Student: What surface of the target does this binder cover?

Tutor: It covers a mostly helical face, with adjoining loops, on the carrier domain of the nonribosomal peptide synthetase tpzA from Aspergillus terreus.

Student: The target sequence is: SEVEHLIHAIVCEILAIRSDQVSMRDDFFHLGGNSMSAIKLAAAAKRRSLKLVVADIFKHSVLADMATVALKTS

The binder is a nanobody that starts as: EVQLVESGGGLVQPGGSLRLSCTTSTSLLSFIYTGWYRQAPGKQRELVASIFSDGRTLYADSMKGRFTISRDNARNTVFLEMNNLTTEDTAVYYCNAWELAGDYLVADYWGQGTQVTVSS

In silico complex, binder last:
């Protein structure tokens, strides 16, 4: 989905990982995410018109699950 | 003020075991996340293990099967059991916890660290 593609792209950018090394089945923290990168992820998502707060990232840390709770805002 | 105090570090021979403790000054139930990180000289801080408020655990691949994270909510303590240690495990180990208010991060907290040295 579009939301999944946006989250995948943002995660690759923030964690500096090649796109072919990140699966939507991966856990953000297992990929190297931490408190600072979670803040950056939420901020980047907001810039892309996605509602995704830091709490969502912790509660739904697998990227596919995170995408299901992220909401496009217009 | 919330404080995290690590203990249990020290010098151990290769193949040995250590148990690290992180005691918090407030209830563990107030944190969405508690985790252990480590930093070896000249390297970036890296995740070791995490335990979430719902009980999920997460381990870095290189620690899988050797390290165990657990908690004792009654004692406000998070543990890291480390087995089969090698010289590659030498680092300062830090406890980290996150506190939320609603949907937002209120604060994250770090301990001052405990040194683990694996040397023959």

How should I read the results?

Tutor: Every structure is a prediction, and every effect on binding comes from a computed interface score rather than an experiment. Numbering is sequential along each chain, not by an antibody scheme. Each trial alters the working design, the best binder so far, and is compared with it.

Student: What does I32A do in the binder's CDR1?

Tutor: The starting design has no reliable pose, so its contacts are unknown. The substitution is predicted to impair binding. The variant has no dependable placement either, leaving the cause open.

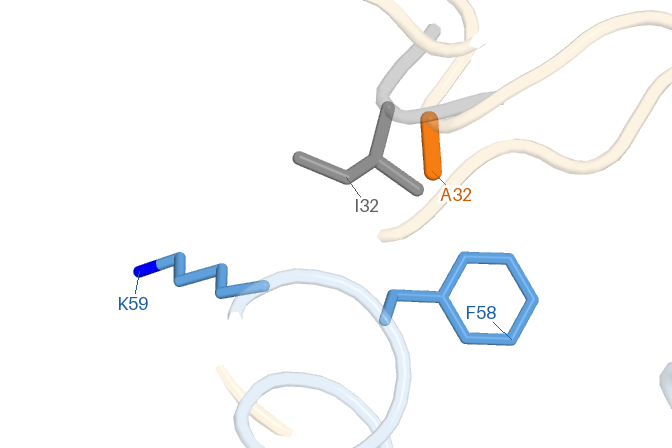
I32A is shown near target F58 and K59, with the old side chain gray, the new one orange and target residues blue. Here and below, any dashes link polar atoms that lie close in one sampled model; only those that persist from model to model count as bonds in the text.

Student: And Y33P, next door?

Tutor: Y33 has no known partners, and computed binding goes down. Proline may restrict the loop's backbone, but there is no trustworthy pose to check.

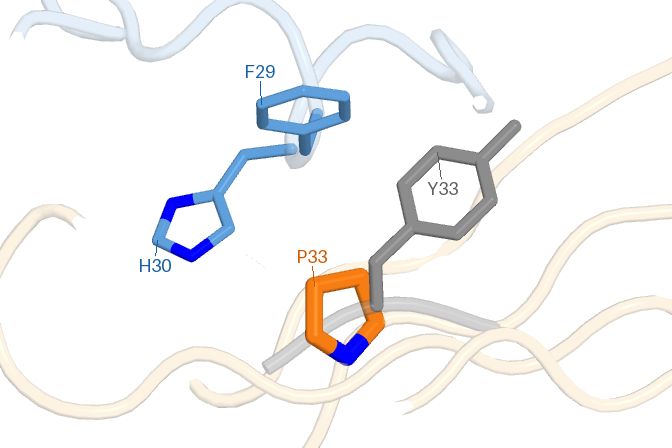
Y33P is shown with target F29 and H30.

Student: What about F52I in CDR2?

Tutor: The ring's contacts are likewise unknown. Isoleucine is inferior by the score, and the pose stays too uncertain to say why.

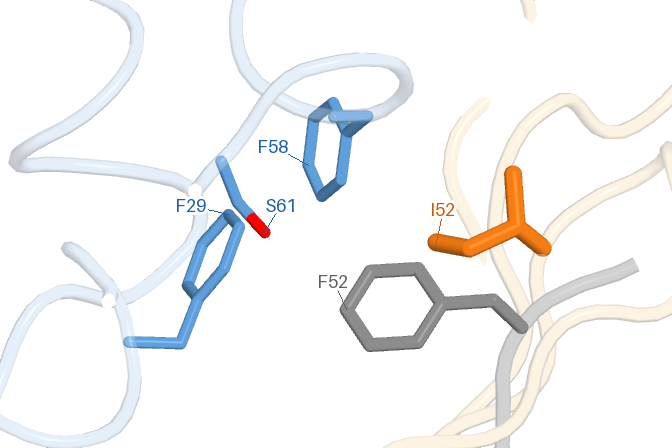
F52I is shown with target F29, F58 and S61.

Student: How does R56Y fare in the same loop?

Tutor: R56 cannot be placed against the target either. Trading its charge for an aromatic ring is expected to hurt, with no reliable contacts to explain it.

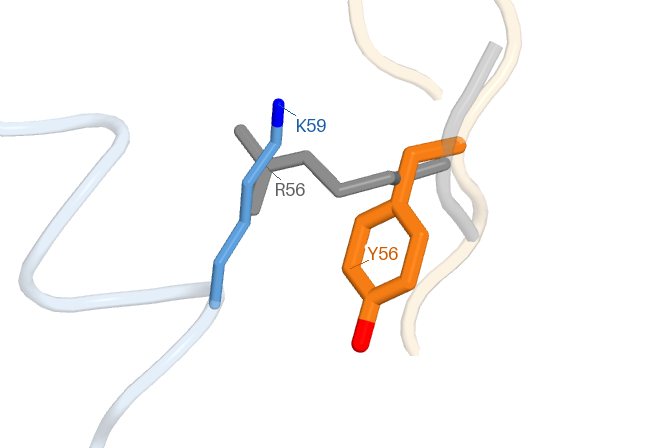
R56Y is shown with target K59.

Student: What happens with W98N in CDR3?

Tutor: W98 has no assignable partners. Computed binding goes up, and W98N enters the working design. A credible pose emerges, with N98 grazing target S35 and F58. Perhaps the bulky tryptophan obstructs this approach.

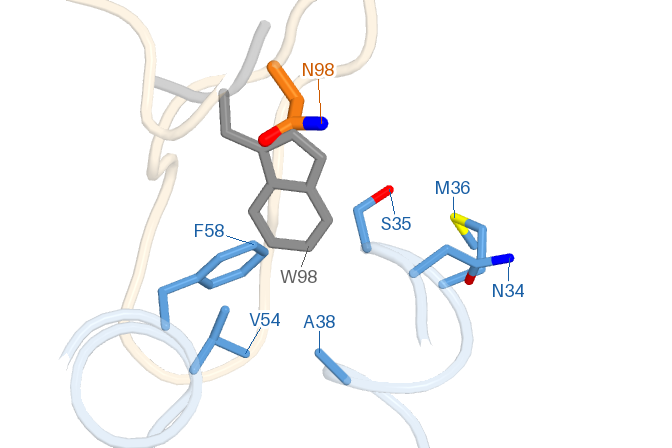
W98N is shown with target residues including S35, V54 and F58.

Student: What about Y33R in CDR1 together with D103E in CDR3?

Tutor: Y33 only brushes target N34 and S35. D103 rests against target V53 and shares a backbone hydrogen bond with target V54. The pair is far superior by the score, and both are kept.

R33 lies against target F58, while E103 keeps the V53 contact and shifts its backbone bond to target A55. Binder N98 and L105 also settle against F58, and binder L58 meets target D27. Meanwhile, binder L100 leaves target V54, and binder Y104 leaves target A42 and K46. Arginine's long chain and flat tip suit an aromatic ring, so enclosing F58 may explain the gain, but neither substitution can be credited alone.

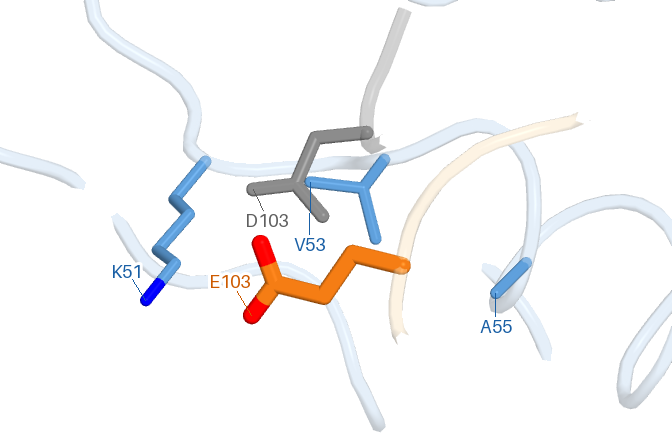
D103E is shown with target K51, V53 and A55.

Student: Suppose R56Y now comes with L100Y in CDR3?

Tutor: R56 hydrogen-bonds to target S61 and the backbone of target F58, while L100 sits against target A55. The pair is predicted to impair binding greatly, and the pose becomes uncertain. Lost arginine bonds or crowding at position 100 could be responsible.

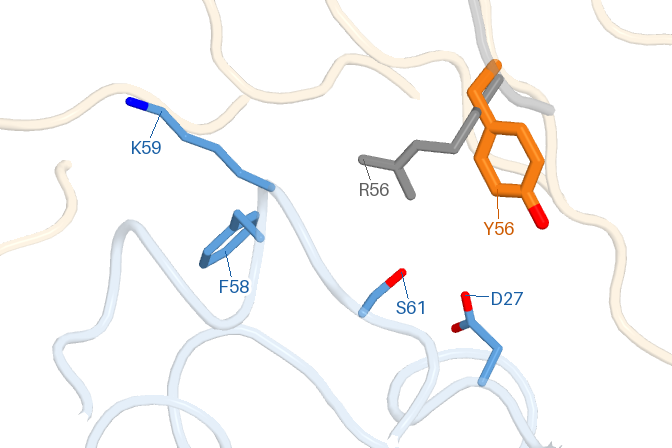
R56Y is overlaid on the earlier pose, with target D27, F58, K59 and S61.

Student: What does F31L do in CDR1?

Tutor: F31 has no consistent contact with the target. Computed binding goes down sharply. Leucine has none either, but binder E103 loses its backbone bond to target A55, and binder L105 leaves target F58. Binder F52 gains contact with F58, and binder Y104 with target A42 and V53. The effect looks indirect, so F31 may support the shape of the loops.

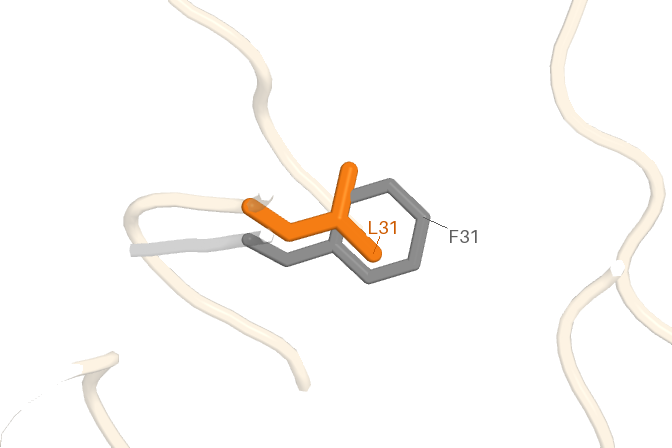
F31L is shown with no target residue close enough to draw.

Student: And L105G in CDR3?

Tutor: L105 presses against target I39 and F58. Glycine is predicted to improve binding and joins the working design. It only skims target I39 and V54, but binder F52 now meets target F58, and binder L100 regains target V54. Binder E103 loses its backbone bond to target A55 and gains a salt bridge with target K51. Less bulk or a more flexible backbone may let the neighbours fit better.

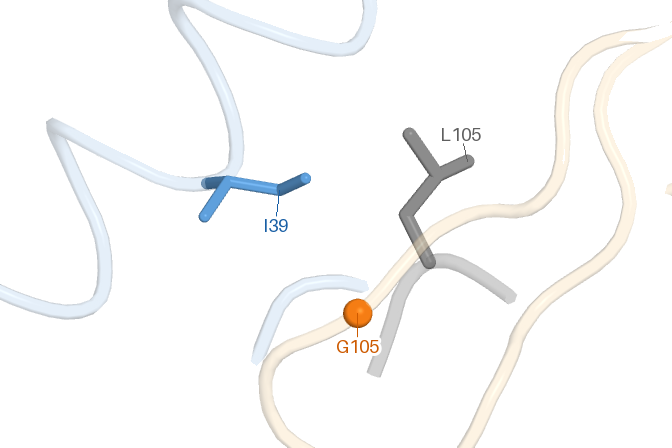
L105G is shown with target I39.

Student: How do G102S and D108S fare together in that loop?

Tutor: G102 has no lasting target contact, whereas D108 hydrogen-bonds to target S35. The variant is far inferior by the score and cannot be placed reliably. Serine may be too short to keep that bond, or the loop may need glycine's flexibility at 102. This trial cannot separate the two.

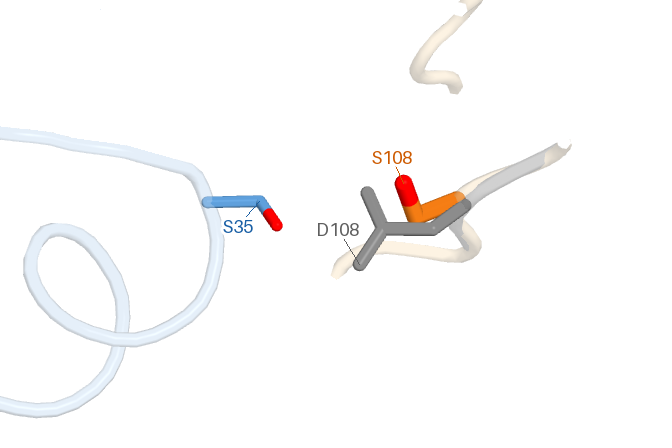
D108S is overlaid on the earlier pose, with target S35.

Student: What about Y59W in CDR2?

Tutor: Binder Y59 lightly touches target H30. Tryptophan is expected to hurt considerably. The binder adopts a different pose, with W59 against target R18 and Q21 and a backbone hydrogen bond to R18. The larger ring may fit the earlier arrangement poorly, and its new contacts apparently do not compensate.

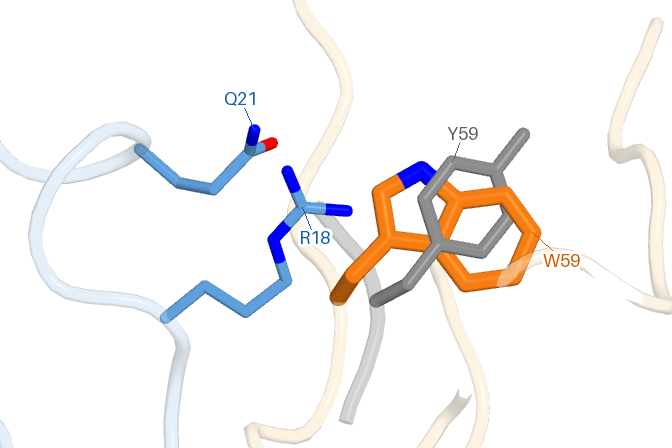
Y59W is shown with target R18 and Q21, the old binder overlaid on the new pose.

Student: What does I32A do in the current working design?

Tutor: Here I32 nestles against target F58 and K59. Computed binding goes down steeply, and no clear pose remains. Alanine is probably too short to reach the ring and the lysine's hydrocarbon stem.

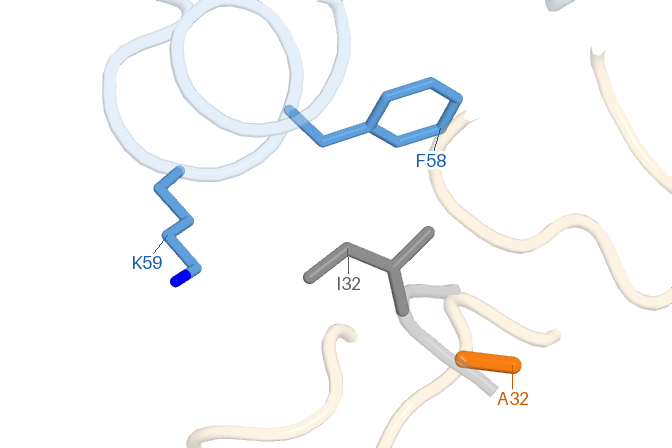
I32A is overlaid on the earlier pose, with target F58 and K59.

Student: And Y104I in CDR3?

Tutor: Y104 lies across target A42, K46 and V53. Isoleucine is predicted to impair binding severely, leaving the placement unresolved. A compact, branched side chain may be unable to span the patch that the broad ring covers.

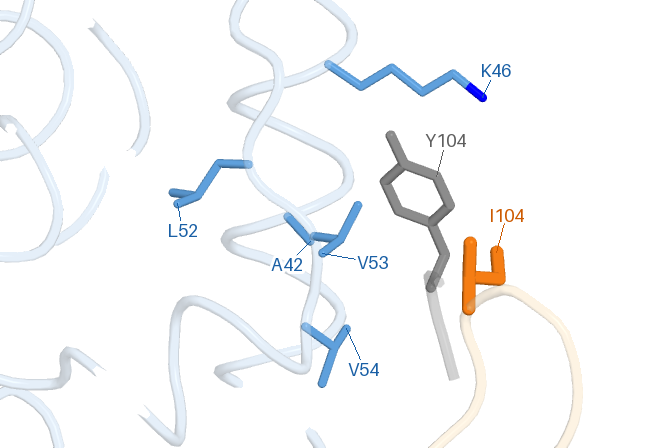
Y104I is shown with target residues including A42, K46 and V53.

Student: What happens when F31L is paired with L100I?

Tutor: F31 still lacks a steady target partner, while L100 contacts target V54 and A55. The combination is far inferior by the score, with no dependable pose. F31L alone is costly in an earlier design, so L100I cannot be singled out.

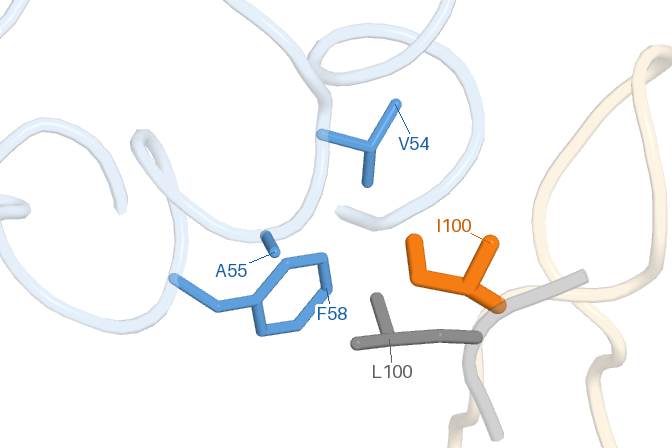
L100I is overlaid on the earlier pose, with target V54, A55 and F58.

Student: How about V106W in CDR3?

Tutor: V106 tucks against target S35, I39 and V54. This substitution is expected to hurt a great deal. Its contacts cannot be assigned, but tryptophan plausibly overfills a space suited to valine.

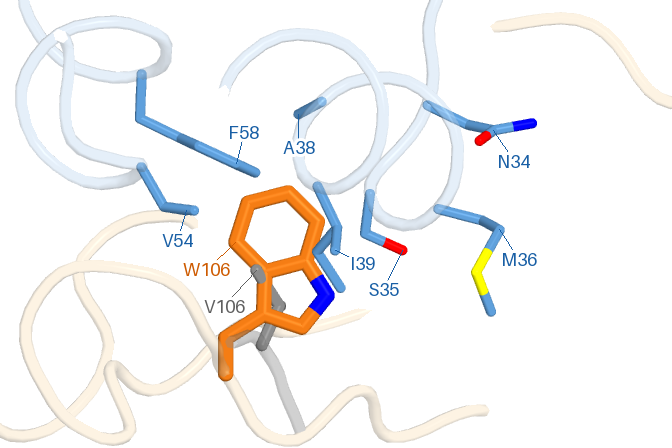
V106W is shown with target residues including S35, I39 and V54.

Student: What does I32W do?

Tutor: It replaces the isoleucine lying against target F58 and K59. Computed binding goes down markedly, and the pose is uncertain. Since alanine also fares poorly, the position seems to prefer an intermediate size.

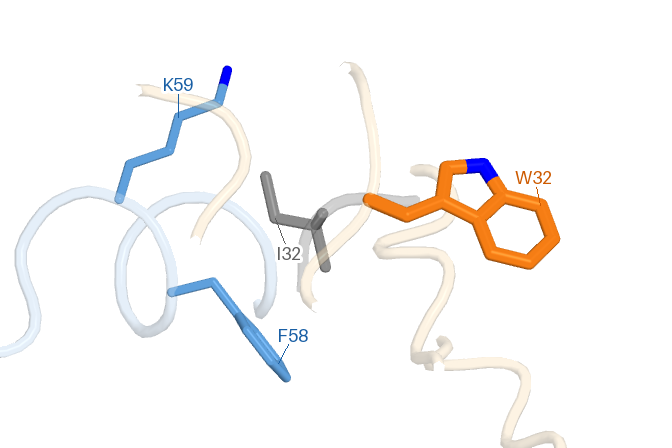
I32W is overlaid on the earlier pose, with target F58 and K59.

Student: And N98G?

Tutor: N98 rests on target F58. Glycine is predicted to impair binding strongly and yields no reliable placement. With tryptophan also inferior to asparagine, a modest side chain may be what reaches F58 without crowding it.

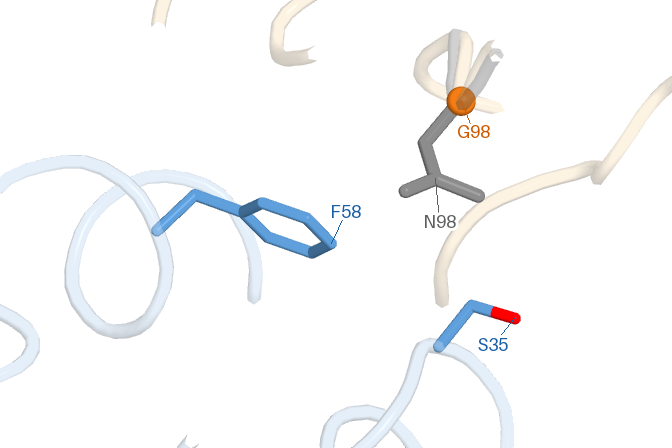
N98G is overlaid on the earlier pose, with target S35 and F58.

Student: Which design is best overall?

Tutor: The one carrying Y33R, W98N, D103E and L105G is far superior to the start by the score, and its interface is confidently predicted. Its sequence is: EVQLVESGGGLVQPGGSLRLSCTTSTSLLSFIRTGWYRQAPGKQRELVASIFSDGRTLYADSMKGRFTISRDNARNTVFLEMNNLTTEDTAVYYCNANELAGEYGVADYWGQGTQVTVSS

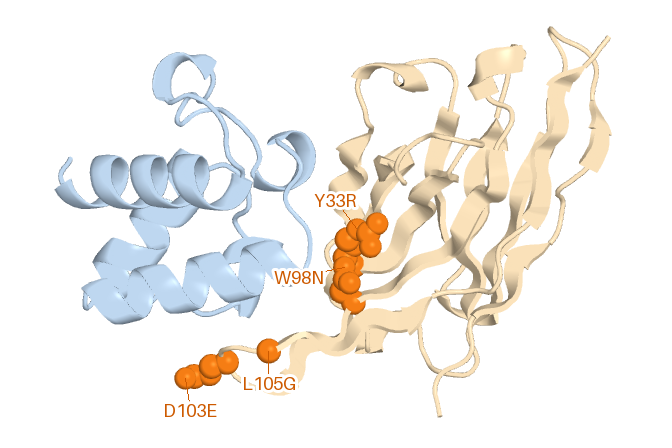
The final complex has the target in pale blue, the binder in pale orange and the side chains that differ from the start as orange spheres.

Student: So what does this target want from a binder?

Tutor: The predictions favor surrounding target F58 with a medium hydrophobic residue at binder position 32, an aromatic ring at 52 and a modest side chain at 98. Binder R33 joins them, although its benefit is seen only together with E103.

In CDR3, they favor L100 against target V54 and A55, a broad ring at 104 across target A42, K46 and V53, glycine at 105, and a small hydrophobic residue at 106 beside target I39.

Polar contacts complete the modelled interface. Binder R56 bonds to target S61 and the backbone of F58 and K59, binder E103 to target K51 and the backbone of V54, binder D108 to target S35, and the binder's framework D61 to target H30.

The predictions argue against tryptophan at binder positions 32, 59, 98 and 106, against trimming 32, 98 or 104, and against changing F31 to leucine, even though it makes no steady contact with the target.